Nanobody variants against ClpS

The target is the ATP-dependent Clp protease adapter protein ClpS from Leptospira biflexa serovar Patoc.

Target sequence: MSESNRKSYTDFNVELLEKEKQKKKLKKPDRYKVILINDDYTPQEFVVYVLAVVFRKSMDESRQIMWRAHTEGSAVCGVYSLDIARTKVAEVHKLADDAGHPLQCQLAKEEEE

Starting nanobody, numbered sequentially along the chain: QVQLQESGGGLVQPGSSLRLSCAASGFTFSDYGMAWVRQAPGKGPEWVSSISGNGAKTWYATSVKGRFSISRDNPSKTLYLQMNSLRPEDSAVYYCARADINRRSRGYAYRGQGTQVTVSS

The two are predicted to dock like this:
Amino acid sequence: MSESNRKSYTDFNVELLEKEKQKKKLKKPDRYKVILINDDYTPQEFVVYVLAVVFRKSMDESRQIMWRAHTEGSAVCGVYSLDIARTKVAEVHKLADDAGHPLQCQLAKEEEE
Amino acid sequence: QVQLQESGGGLVQPGSSLRLSCAASGFTFSDYGMAWVRQAPGKGPEWVSSISGNGAKTWYATSVKGRFSISRDNPSKTLYLQMNSLRPEDSAVYYCARADINRRSRGYAYRGQGTQVTVSS
Repeated sequence: MSESNRKSYTDFNVELLEKEKQKKKLKKPDRYKVILINDDYTPQEFVVYVLAVVFRKSMDESRQIMWRAHTEGSAVCGVYSLDIARTKVAEVHKLADDAGHPLQCQLAKEEEE
Repeated sequence: QVQLQESGGGLVQPGSSLRLSCAASGFTFSDYGMAWVRQAPGKGPEWVSSISGNGAKTWYATSVKGRFSISRDNPSKTLYLQMNSLRPEDSAVYYCARADINRRSRGYAYRGQGTQVTVSS
């Protein structure tokens, strides 16, 4: 009887360790939101263009994101790994600089909202 | 140092035309897109028009589309705004602007002193 209880206790501890290892193995990399920041200067059609080209949004979705930024001050354009999110931000800023617009994006870790 | 200097404003009657100029120095002019922004007394600043660095693309606020024309001459480092069919609502100080590449503000960090345009009968 005591040996059976000992085996059950040992099996339980092994199972807990295996579950912890599985949780660590399945942990995904951190994700980052790319957030469009509203400004009073950038033309709406340029914002729609950027959302379509950089974030591959449809025209309808691009208009929705643009209006959310206008009404709420900001809007999420997409969620990516850090490296991709940084690249998306840089692409937006390059297009805006070339066109003389102050449009900008910021990054936020997905769990910080 | 980035410097932008606007000129060409004045007092005109409705329906008149004006051409604004902006002389740029202190940076490689052709590398940057440029904008015109205006501000009327007691109001916030309002974007008017923008042009890409090579001049190939232009954008206009709805309130001025069809009446205003932006252009640039990169060899002379000069930005222009041709304003036709002027209305009293167009009265403002007009600023030439370049986007701030460090993005520390929600607007234009590099702009000139402005030139006054007054449209009144």

All structures and binding effects described here are computed, not measured.

The first candidate makes two swaps in the starting binder, G53N in CDR2 and A99T in CDR3. G53 shares a backbone hydrogen bond with target D98, and binder A99 rests against target G100. Predicted affinity falls sharply, so the start remains the running best. The model cannot place this variant reliably, and neither swap can be singled out.

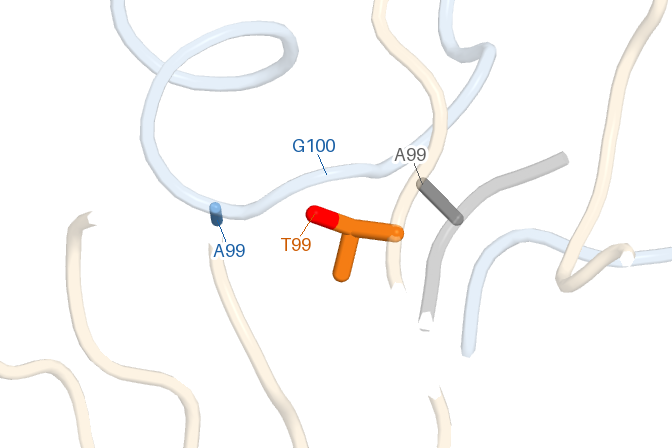
Binder A99T near target A99 and G100, with the old binder laid onto the new pose (old side chain gray, new orange, target residues blue). The close-ups each come from a single predicted structure, whose polar contacts are dashed; the text goes by what most predictions agree on, which may be fewer bonds.

Next come I51W in CDR2 and G107F in CDR3. I51 grazes target D98 and A99, while G107 brushes target Y41 and P102. The pair is predicted to be very harmful and is dropped. No dependable pose emerges; one or both large rings may be hard to accommodate.

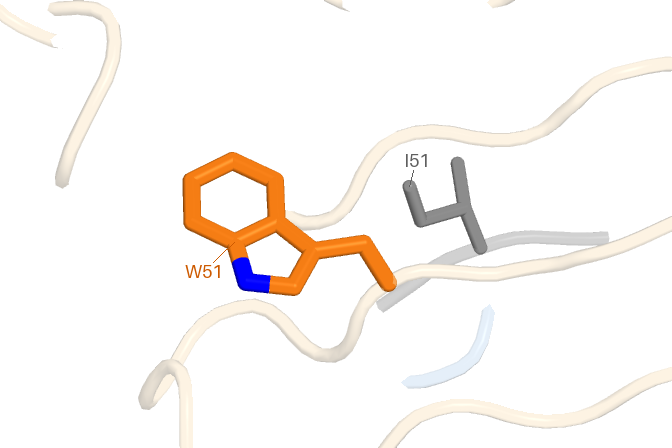
Binder I51W, with no target residue close enough to draw.

Another candidate combines A99T with I101R, both in CDR3. The alanine lies against target G100, and the isoleucine just reaches target D97. This design is predicted to bind better and becomes the running best. Binder T99 hydrogen-bonds to target D97 and packs against target H101 and P102, while R101 only skims D97. Binder S50 gains a hydrogen bond to the backbone of target G100, and binder R103 shifts its bond from the backbone of target H93 to that of L103. Either the new contacts or extra positive charge near acidic D97 could explain the gain.

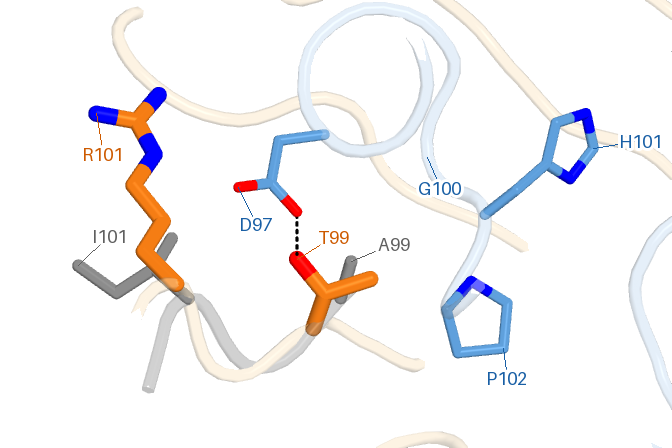
Binder A99T and I101R with target D97, G100, H101 and P102.

Further along CDR3, R106Y is paired with Y108S. R106 leans on target I37, while Y108 contacts target Y41, G100, H101 and P102 and hydrogen-bonds to the G100 backbone. Predicted affinity falls steeply, and neither swap is kept. The pose is uncertain. Losing the ring at 108 is a plausible cause, but R106Y may contribute.

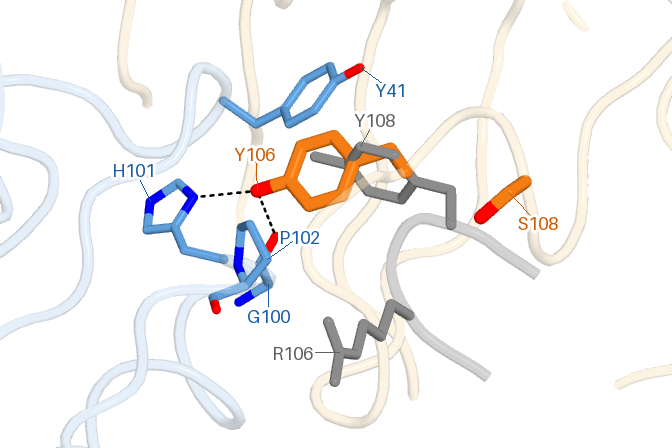
Binder R106Y and Y108S with target Y41, G100, H101 and P102, the old binder laid onto the new pose.

G33L in CDR1 comes with R106M. G33 makes a backbone hydrogen bond with target D97, and R106 sits against target I37. The candidate is predicted to bind far worse and is set aside. There is no trustworthy pose to inspect, though leucine might crowd a close backbone approach, or the arginine might be missed.

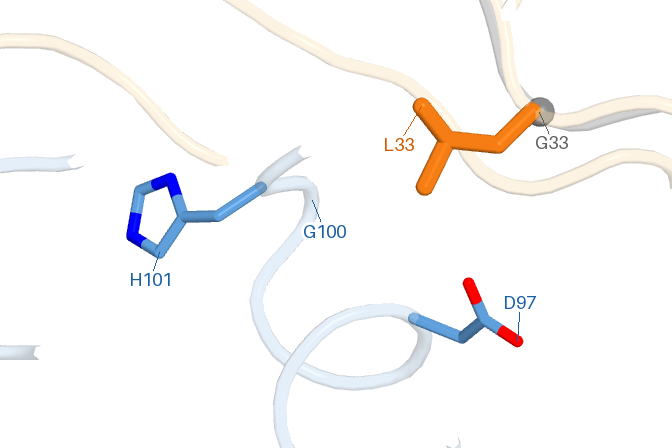
Binder G33L with target D97, G100 and H101, the old binder laid onto the new pose.

Y108F alone removes the hydroxyl that bonds the binder's tyrosine to the backbone of target G100. Predicted affinity probably falls, so tyrosine stays. F108 still meets target Y41 and P102 but loses G100 and H101, and binder T99 also loses touch with H101. The hydroxyl may help seat the loop in this design.

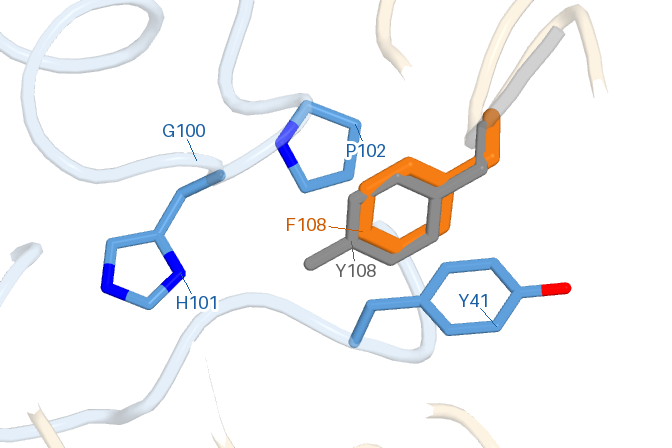
Binder Y108F with target Y41, G100, H101 and P102.

T99H replaces the binder threonine that bonds to target D97 and touches H101 and P102. The swap is predicted to be neutral and is not kept. Histidine preserves those contacts and adds packing against target D97 and G100. Binder K65 gains a salt bridge to target E45 and binder R101 settles against D97, but binder S50 loses its bond to G100. These changes may offset one another.

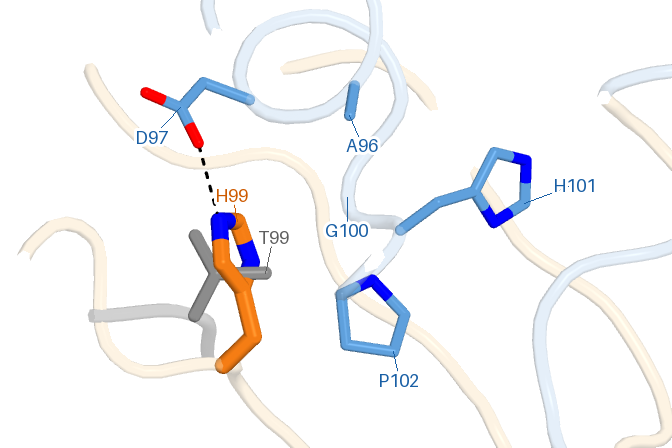
Binder T99H with target A96, D97, G100, H101 and P102.

T99A returns the same position to alanine, removing the hydroxyl that bonds to target D97. Predicted affinity is about unchanged, and the running best keeps T99. The alanine packs only against target P102, while binder W59 picks up target F46. The threonine's hydrogen bond seems dispensable, which points to I101R as the likelier source of the earlier gain.

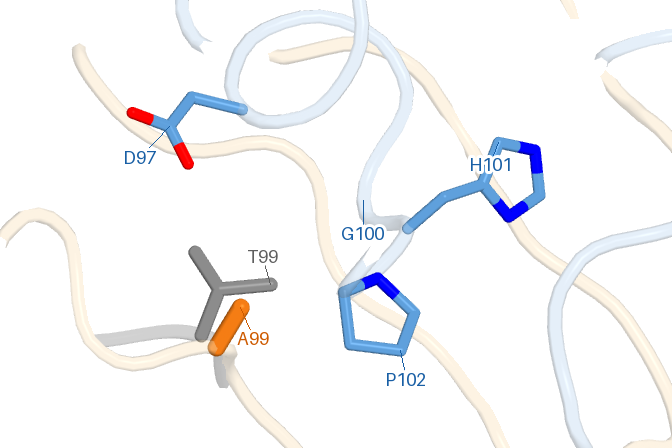
Binder T99A with target D97, G100, H101 and P102.

In CDR1, M34H changes a residue in marginal contact with target G100. Predicted affinity rises, and the swap joins the running best. H34 is just as marginal, so the contacts do not explain the result.

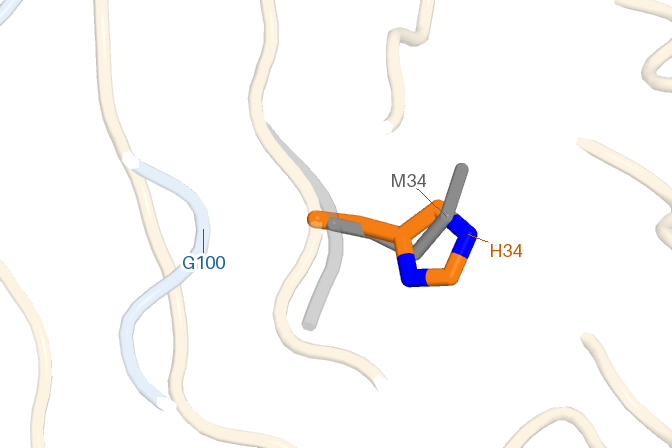
Binder M34H with target G100.

G53N is now tried alone, at the binder glycine whose backbone bonds to target D98. It is predicted to be beneficial and is carried forward. N53 keeps the backbone bond and adds packing and another hydrogen bond to D98, while binder R101 forms a salt bridge with target D97. The amide likely suits this site because it can donate a hydrogen bond to aspartate. Both swaps from the first candidate are now present, so their effect appears to depend on the surrounding sequence.

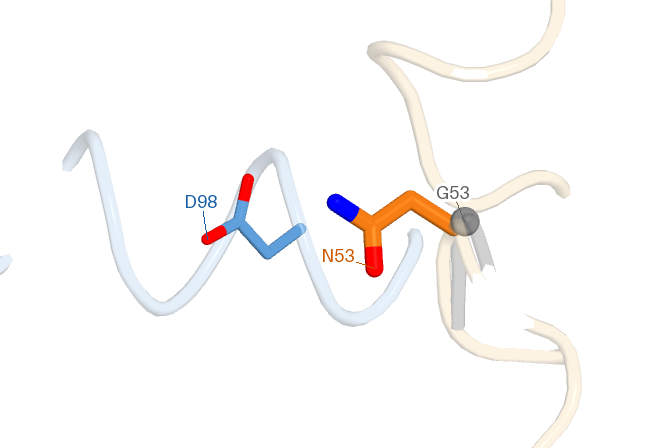
Binder G53N with target D98.

The next candidate carries R101Q and R106K. Binder R101 pairs with target D97 but also lies near the like charge of target K94, and R106 contacts target I37. Together the swaps are predicted to be strongly deleterious, and both are discarded. No reliable pose is available. Every candidate that replaces R106 fares badly, hinting that arginine matters there, although each includes a second swap.

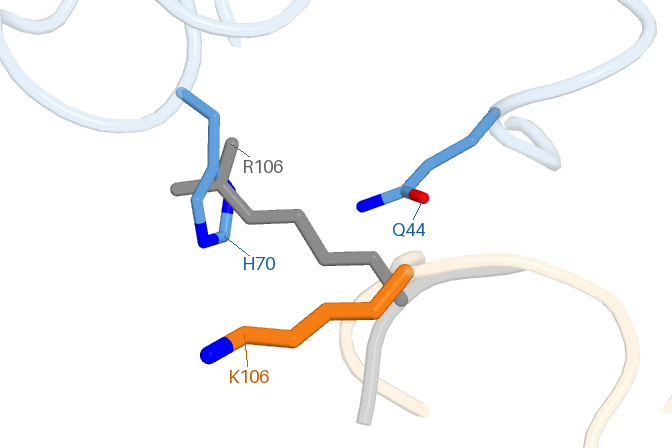
Binder R106K with target Q44 and H70, the old binder laid onto the new pose.

I51H alters a CDR2 residue that lightly touches target D98, A99 and G100. The variant is predicted to bind worse, so I51 stays. H51 only grazes target D98 and A99. Binder Y32, S50 and W59 gain contacts with target D97, G100 and E45 respectively, and the R101 salt bridge is lost. Isoleucine may matter mainly for supporting the shape of CDR2.

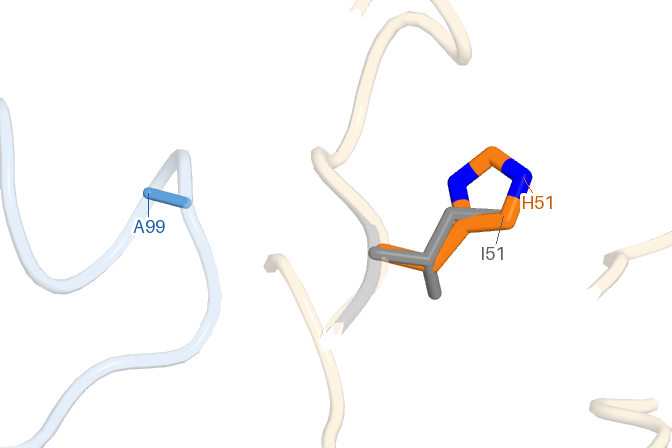
Binder I51H with target A99.

R101Q is then combined with Y108F. Binder R101 bridges to target D97 near K94, and Y108 packs against target Y41 and P102 while bonding to the G100 backbone. The pair is predicted to be harmless but brings no gain, and the running best stands. Q101 scarcely reaches D97, and F108 keeps the packing without the hydrogen bond. Relief of repulsion from K94 may offset the lost bonds. The result suggests that the hydroxyl at 108 is not always needed, and casts suspicion on R106K in the earlier pairing.

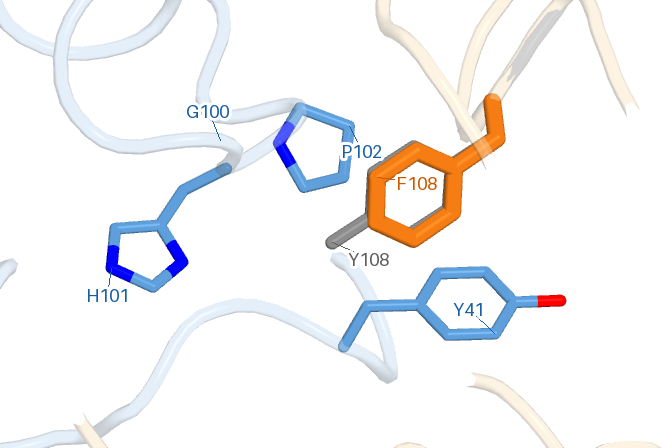
Binder Y108F with target Y41, G100, H101 and P102.

S52T adds a methyl group to a CDR2 serine at the edge of target D98 and A99. Predicted affinity holds steady, and serine is retained. T52 packs against target A99, binder W59 bonds to target E45, and binder Y108 closes on target G100, but the R101 salt bridge disappears. The gains and the loss may balance.

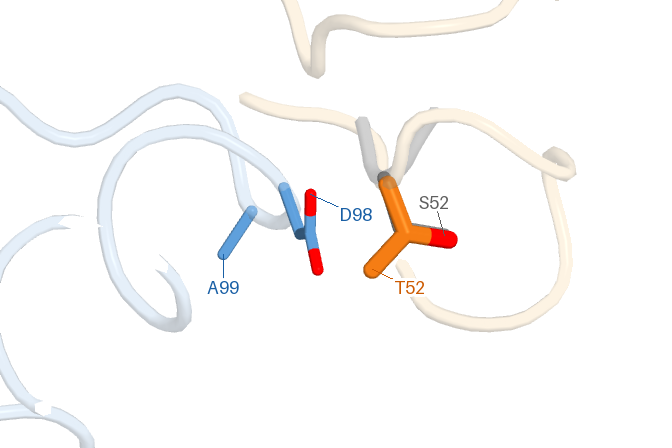
Binder S52T with target D98 and A99.

The best design overall carries M34H, G53N, A99T and I101R. It has a confidently modelled interface and is predicted to bind far better than the start.

Final sequence: QVQLQESGGGLVQPGSSLRLSCAASGFTFSDYGHAWVRQAPGKGPEWVSSISNNGAKTWYATSVKGRFSISRDNPSKTLYLQMNSLRPEDSAVYYCARTDRNRRSRGYAYRGQGTQVTVSS

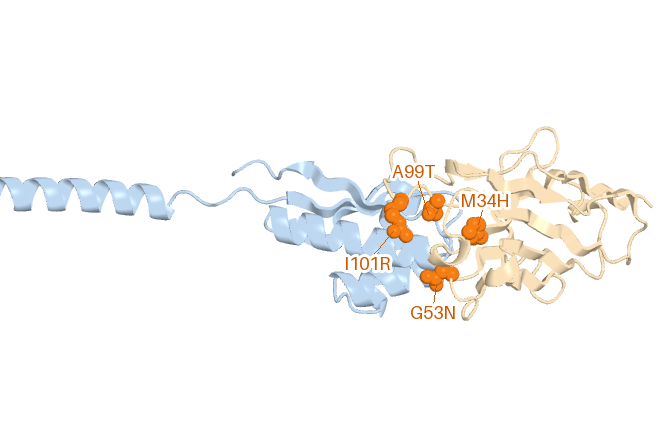
The final complex, with the target pale blue, the binder pale orange and side chains that differ from the start as orange spheres.

The predictions favor a binder that meets the target's acidic D97 and D98 with hydrogen-bond donors and positive charge. The G33 backbone, an asparagine at 53 and arginines at 101 and 103 supply these, although the R101 salt bridge does not appear essential. Binder position 99 accepts alanine, threonine or histidine, and histidine is favored over methionine at 34 for reasons the contacts leave open.

Against the target's loops, the favored design uses aromatic and nonpolar side chains. Binder V37, P45 and W47 gather around target Y41, W59 covers target P43 and nearby residues, and a ring at 108, most safely tyrosine, lies against target Y41 and P102. The predictions also favor keeping I51, and keeping R106 against target I37. Bulky residues at binder 33 or 107 and a small one at 108 look best avoided, though that evidence, like the case for R106, comes only from paired swaps.